Q: The target is a bacterial DUF5655 domain-containing protein: MVQKWIAELKKKTGRSLEEWIALVKKEGPKGYLTVAVRCVEEQYSGPKAKLRPVFDALLKLGKSLGDDVKACPCKTILPLYRNCVFAQIKPATNTRVDLGFALTPYKGKLPKRLINTGGLAKKDRVTHRIEISSVEQIDDEVKKWLKTAYDPDQ

The starting minibinder is: MSDEEYKKILVEKIKKLKESVKNKESLDSLREQAKEVKETLKKIKTSKSKSDSELFIPQVNAYFDNPDEYKGQEKDVYEILSAFEQLVKND

A model of the two together, with the target as the first chain:
């Protein structure tokens, strides 16, 4: 188990487990950010690898909202953070990326494309999502809702 | 209060937050403690690793803001906080 995992880690990242541990000890938070980049590679591996172009486009779009946007890779999701998490990129199925939004302060009408996640009841910052299966589905409506989630002072 | 005094306070707050994660305290408690850690870090003026330390706050809050992701990954959050603690202690 451990030996197989070590070999697979080196193959995927070009570094062994021991090299990752040493980097974390040497660099502290910079070393952890390197490990977090590995989390993104694993999220978009195997049958989800074909979703990587959708992820890349959404990340680029999210970061373009402002120079204060931080990408915070977790094990299965990539939250976008400003003062709180305002958006989330998740490879939800083998064919679909879910773009989540924190829209609690928005008071206007929400289109059916924005699916309520039930997040408010769970104290989740993400309250709605748009389902995206291809780069072509990243349209002006997606850009509008990312901006709408980004703009509130948190 | 000196930077060294704030660093000692910061280490103690990180240790408390680590124990709160280990003990599975409420998200409200975890979020409030993370806010206190952030505020204490802001008071340190001359840390050479302050910008690196500030990267930990968004990463930890990303988990607390996404409870479905945080649930079952408490050990990972504990390890993030341990790295943060070590950076502050070695600074």
């Amino acid at each position: 188990m451990v030996q197989k995992w070590i070999a697979e880690l080196k193959k995927k990242t070009g570094r062994s487990l021991e090299e990752w541990i040493a980097l974390v000890k040497k660099e502290g938070p910079k070393g952890y950010l390197t490990v977090a980049v590995r989390c993104v590679e694993e999220q978009y591996s195997g049958p989800k690898a074909k979703l990587r172009p959708v992820f890349d486009a959404l990340l680029k779009l999210g970061k373009s909202l402002g120079d204060d946007v931080k990408a915070c890779p977790c094990k299965t999701i990539l939250p976008l953070y400003r003062n709180c998490v305002f958006a989330q990129i998740k490879p939800a199925t083998n064919t679909r990326v879910d773009l989540g939004f924190a829209l609690t302060p928005y008071k206007g009408k929400l289109p059916k494309r924005l699916i309520n996640t039930g997040g408010l009841a769970k104290k989740d910052r993400v309250t709605h999502r748009i389902e995206i299966s291809s780069v072509e589905q990243i349209d002006d409506e997606v850009k509008k809702w990312l901006k709408t989630a980004y703009d509130p002072d948190q | 209060m000196s930077d060294e005094e704030y660093k000692k306070i910061l280490v103690e707050k990180i240790k408390k937050l680590k124990e709160s994660v280990k003990n599975k305290e409420s998200l409200d408690s975890l979020r409030e403690q993370a806010k206190e850690v952030k505020e204490t870090l802001k008071k340190i003026k001359t840390s050479k690793s302050k910008s690196d330390s500030e990267l930990f706050i968004p990463q930890v809050n990303a988990y607390f803001d996404n409870p479905d992701e945080y649930k079952g990954q408490e050990k990972d959050v504990y390890e993030i906080l341990s790295a943060f603690e070590q950076l502050v202690k070695n600074d």

A: All structures and binding effects here are computational predictions, with no experimental measurements behind them.

Q: Rate binder mutation N61M: helps, hurts, or neutral?

A: It is predicted to help. In helix 3, N61 hydrogen-bonds to the target's Y81 and rests against it. Methionine keeps only the packing, so its flexible, nonpolar side chain may suit the aromatic ring better. N61M enters the parent sequence, on which subsequent variants are built.

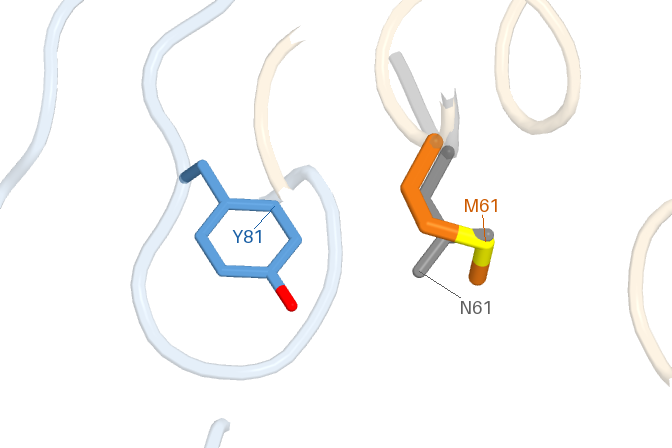
N61M beside target Y81, with the old side chain gray, the new one orange and target residues blue. Only one of the repeated predictions is pictured each time, with dashes for its possible hydrogen bonds; only those that persist from model to model count as bonds in the text.

Q: Categorise E69D: affinity-enhancing, affinity-reducing, or affinity-neutral.

A: Strongly affinity-reducing, by prediction. The binder's loop residue E69 lies against target C74, T76 and I77, hydrogen-bonding to the K75 and T76 backbone and the T76 side chain. The variant has no reliable placement on the target. Aspartate keeps the charge but is one carbon shorter, probably too short for that network. E69 stays.

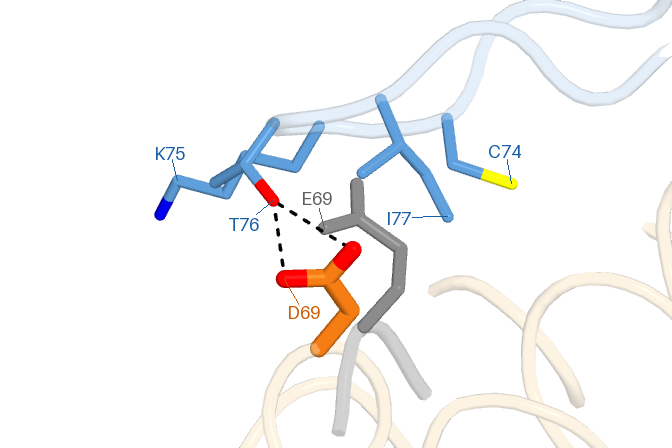
E69D beside target C74, K75, T76 and I77.

Q: Would Q59N tighten or loosen the grip on the target?

A: Loosen it, in the model. Like glutamine, asparagine at this helix 3 position touches target C72 and hydrogen-bonds to the P73 backbone, and it adds contact with Y32. The binder shifts, gaining a salt bridge from D76 to target R38 but losing the links from D28 to target K123 and from D65 to the target's V85 backbone. The losses may outweigh the gains, and the parent sequence stands.

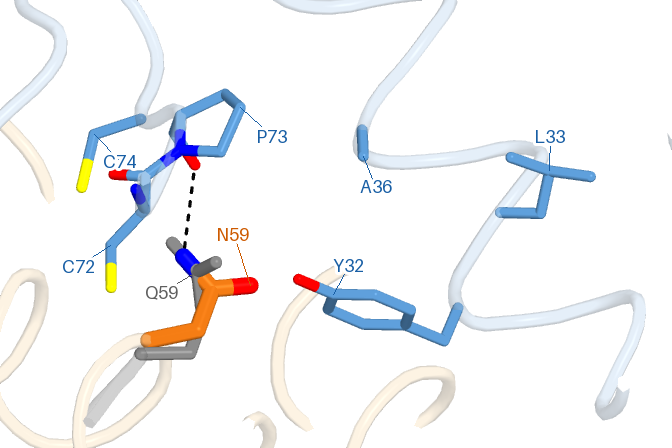
Q59N with target Y32, C72 and P73.

Q: With Y63V/D65W, does the binder become less sticky toward the target?

A: Yes, it is predicted to be far less sticky. In the parent's helix 3, Y63 touches target C74, while D65 hydrogen-bonds to the backbone of target V85 and R125. No dependable complex emerges for the variant. Valine's short reach or tryptophan's bulk could be responsible, and neither is kept.

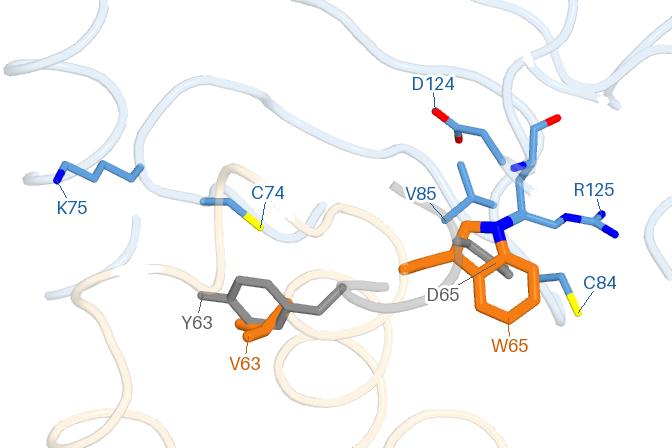
Y63V/D65W near target C74, V85 and R125.

Q: Does Q59H/A62R help, hurt, or make no difference?

A: It hurts predicted binding badly. Binder A62 nestles against target C72 and P79, and binder Q59 also meets C72. Arginine may overcrowd this spot, or histidine may miss the bond to target P73, but the variant's placement is too uncertain to tell. Both are dropped.

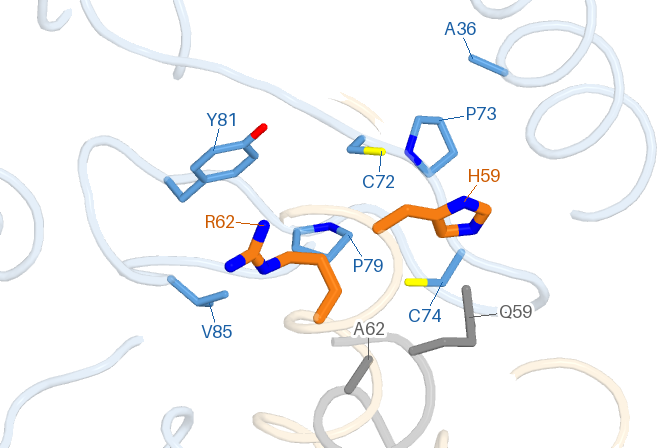
Q59H/A62R near target C72, P73 and P79.

Q: Is F56G affinity-enhancing, affinity-reducing, or affinity-neutral?

A: Affinity-reducing, as computed. F56 in helix 3 leans on target Y32, which glycine hardly reaches. The binder moves, and its Q59 and A62 lose their packing against target C72. Glycine's flexibility may also weaken the helix. The parent sequence is unchanged.

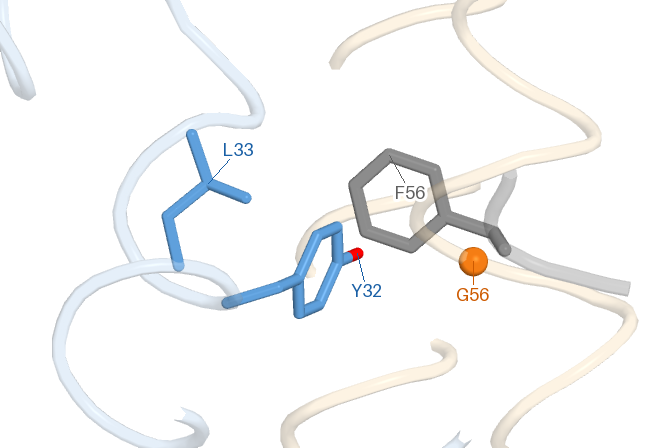
F56G beside target Y32 and L33.

Q: Would F56L tighten or loosen the grip?

A: It is expected to tighten it. The binder shifts and leucine only grazes target Y32, so the contacts do not explain the gain. Glycine gives up that packing too, which suggests that leucine's nonpolar bulk or preference for helices makes the difference. F56L joins N61M in the parent sequence.

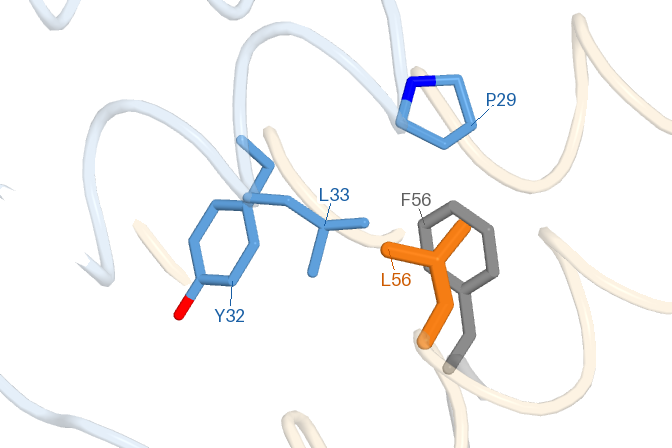
F56L near target P29, Y32 and L33.

Q: Does D28Q make the binder less sticky?

A: Yes, less sticky in the prediction. D28 in helix 2 forms a salt bridge with target K123, whereas neutral glutamine finds no lasting partner. The lost charge attraction is the likely cost, and D28 stays.

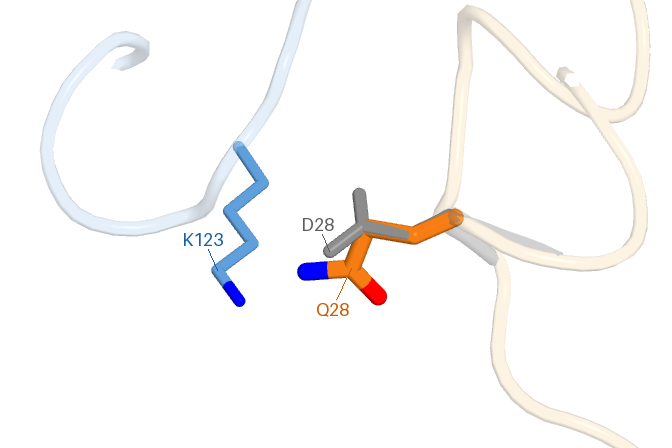
D28Q and target K123, with the old binder superimposed on the new pose.

Q: Rate Q59F/L87Y: helps, hurts, or neutral?

A: It is predicted to hurt greatly. In the current parent, Q59 hydrogen-bonds to target Y32 and the P73 backbone, while L87 in helix 4 has no stable target contact. The variant cannot be placed with confidence. Phenylalanine's side chain cannot form those bonds, a plausible cause, although L87Y may contribute. Neither carries forward.

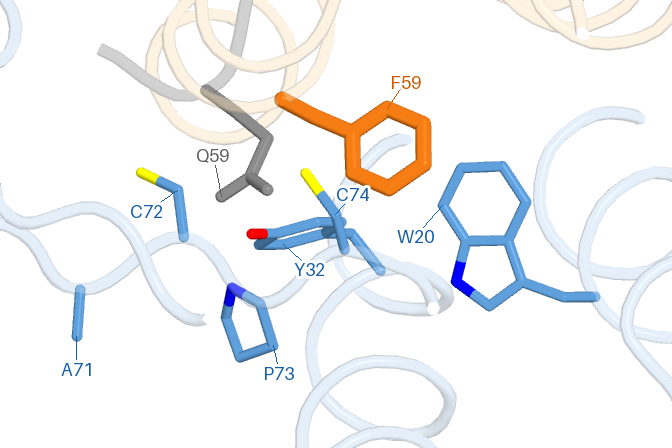
Q59F among target Y32, C72 and P73.

Q: How would you categorise the effect of L87E on affinity?

A: Affinity-reducing, in the model. Glutamate gives this position a contact with target P29, but binder Q73 loses its contact with target K75. A charge beside nonpolar proline may be a poor exchange. L87 stays.

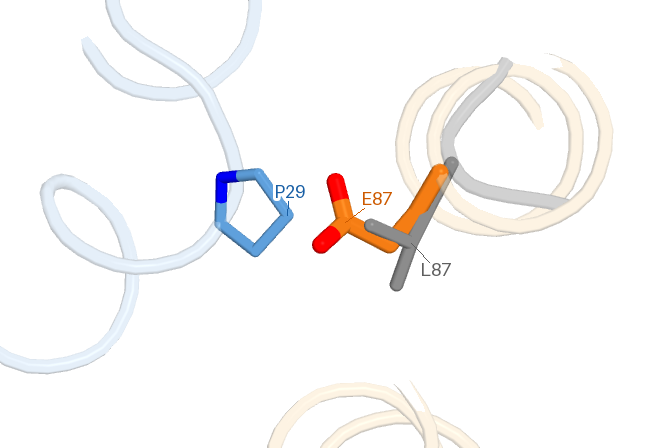
L87E beside target P29.

Q: Would P58D tighten or loosen the hold?

A: Loosen it greatly, by prediction. P58 in helix 3 sits against target K70 and Y81. Aspartate forms a salt bridge with K70, but the binder shifts: its K38 loses hydrogen bonds to target Y81 and N83 and approaches the like-charged K70, while its M61 leaves Y81. The new ion pair apparently cannot repay all that, so P58D is dropped.

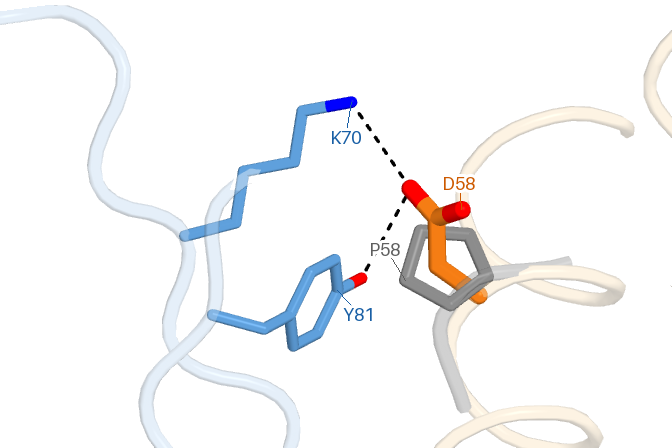
P58D with target K70 and Y81, the old binder superimposed on the new pose.

Q: With D65E, does the binder become less sticky?

A: No, it is predicted to be about equally sticky. Despite a shift in the binder, glutamate keeps the backbone hydrogen bonds with target V85 and R125 and adds contact with C84. The extra carbon seems tolerated without clear benefit, so D65 remains.

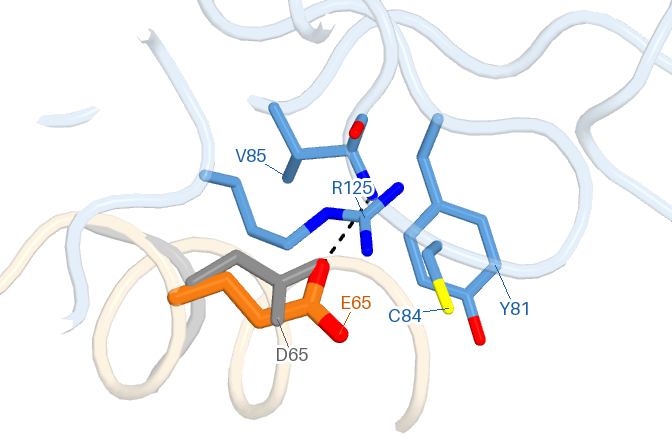
D65E near target C84, V85 and R125.

Q: Rate P58A/Q59N: helps, hurts, or neutral?

A: It helps greatly, as computed. A58 keeps proline's contact with target K70 but not Y81, and N59 preserves glutamine's bonds to target Y32 and P73. The binder resettles, bringing its D52 onto target G28 and its L55 onto target E27. It gives up the D28 salt bridge and the links from its K38 and M61 to target Y81.

Replacing proline may relax helix 3 and let the shorter amide fit. However, Q59N alone scores worse in an earlier parent and P58A is not tested alone, so neither can take the credit. Both enter the parent sequence.

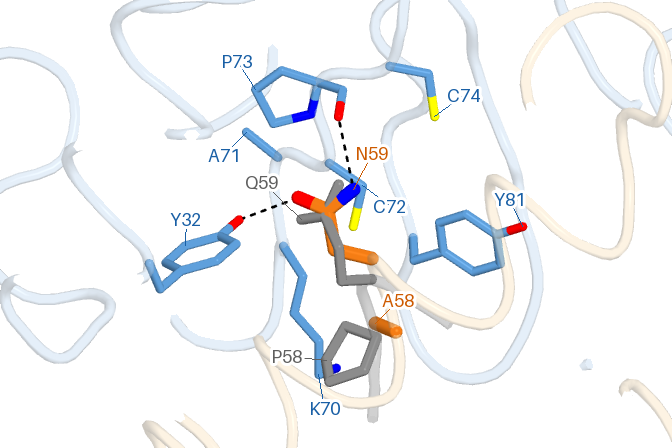
P58A/Q59N with target Y32, K70, C72, P73 and Y81.

Q: Categorise N59Y/A83V: affinity-enhancing, affinity-reducing, or affinity-neutral.

A: Sharply affinity-reducing, in the prediction. Binder N59 fits against target Y32, C72 and P73, while A83 in helix 4 just brushes target P29, G31 and Y32. The variant yields no trustworthy complex. Both mutations add bulk near Y32, so either could crowd it. Neither is kept.

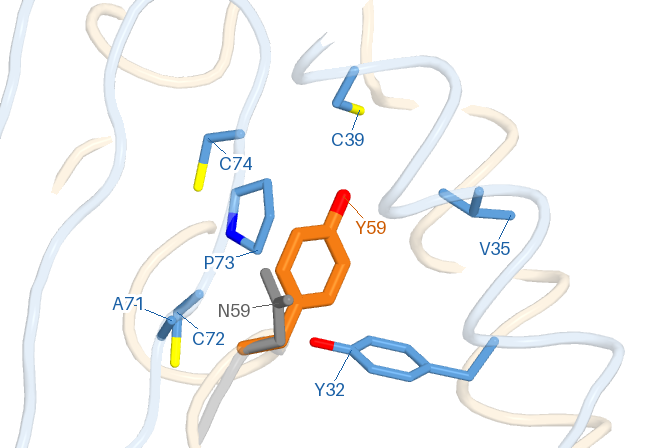
N59Y near target Y32, C72 and P73, with the variant superimposed on the parent's pose.

Q: Would A62Q/D65N tighten or loosen the grip?

A: It is expected to loosen it greatly. In this parent, A62 touches target Y81 and D65 hydrogen-bonds to it. Q62 meets target C72 instead, and N65 has no consistent partner. Binder K38 and D52 also lose their bonds to target N83 and G28, respectively. Added bulk or lost charge could be responsible, and the parent sequence stands.

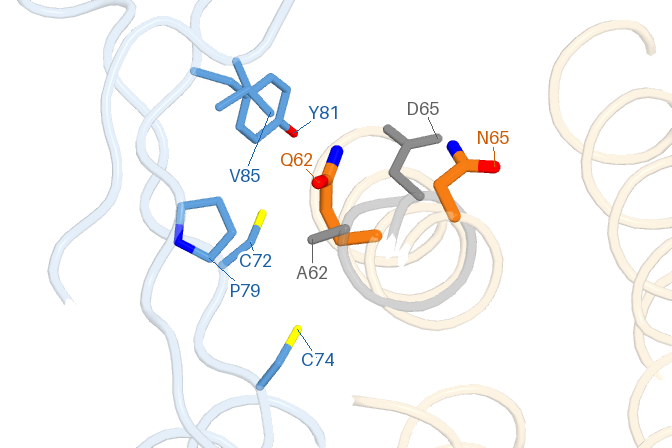
A62Q/D65N near target C72, P79 and Y81.

Q: Which design comes out best overall?

A: The one carrying F56L/P58A/Q59N/N61M, predicted to bind far better than the start, with a confidently modelled interface: MSDEEYKKILVEKIKKLKESVKNKESLDSLREQAKEVKETLKKIKTSKSKSDSELLIANVMAYFDNPDEYKGQEKDVYEILSAFEQLVKND

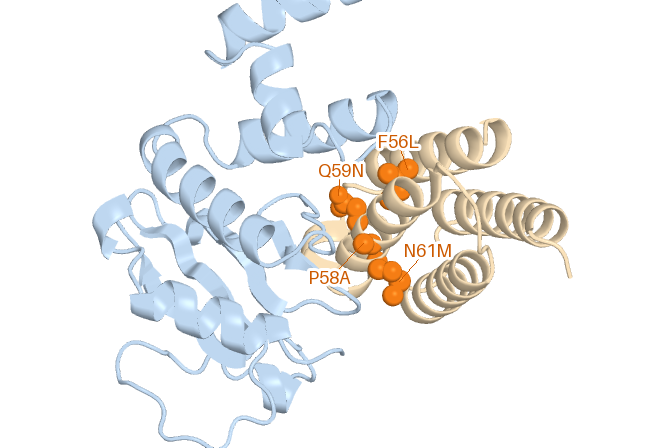
The whole final complex, with the target pale blue, the binder pale orange and the F56L/P58A/Q59N/N61M side chains as orange spheres.

Q: What does this target want from a binder?

A: The predictions favor a helix 3 with leucines at 55 and 56 against target Y32, and alanine at 58 paired with asparagine at 59, whose amide bonds to target Y32 and P73. Further along, small A62 and acidic D65 meet target Y81, and aromatic Y63 covers target C74. Methionine is favored over asparagine at 61, though its Y81 contact does not last.

Beyond that helix, they favor glutamate at binder position 69, long enough to bond with the target's backbone from K75 to I77. Around this core, binder K38 and D52 hydrogen-bond to target N83 and G28, acidic D76 pairs with target R38, and nonpolar I80 rests on target Y32 and V35.

The predictions disfavor shortening binder E69, glycine at 56, acidic residues at 58 or 87, and neutralising D28 while it pairs with target K123. Bulky residues at 59, 62 and 65 also look risky, although that evidence comes only from paired mutations.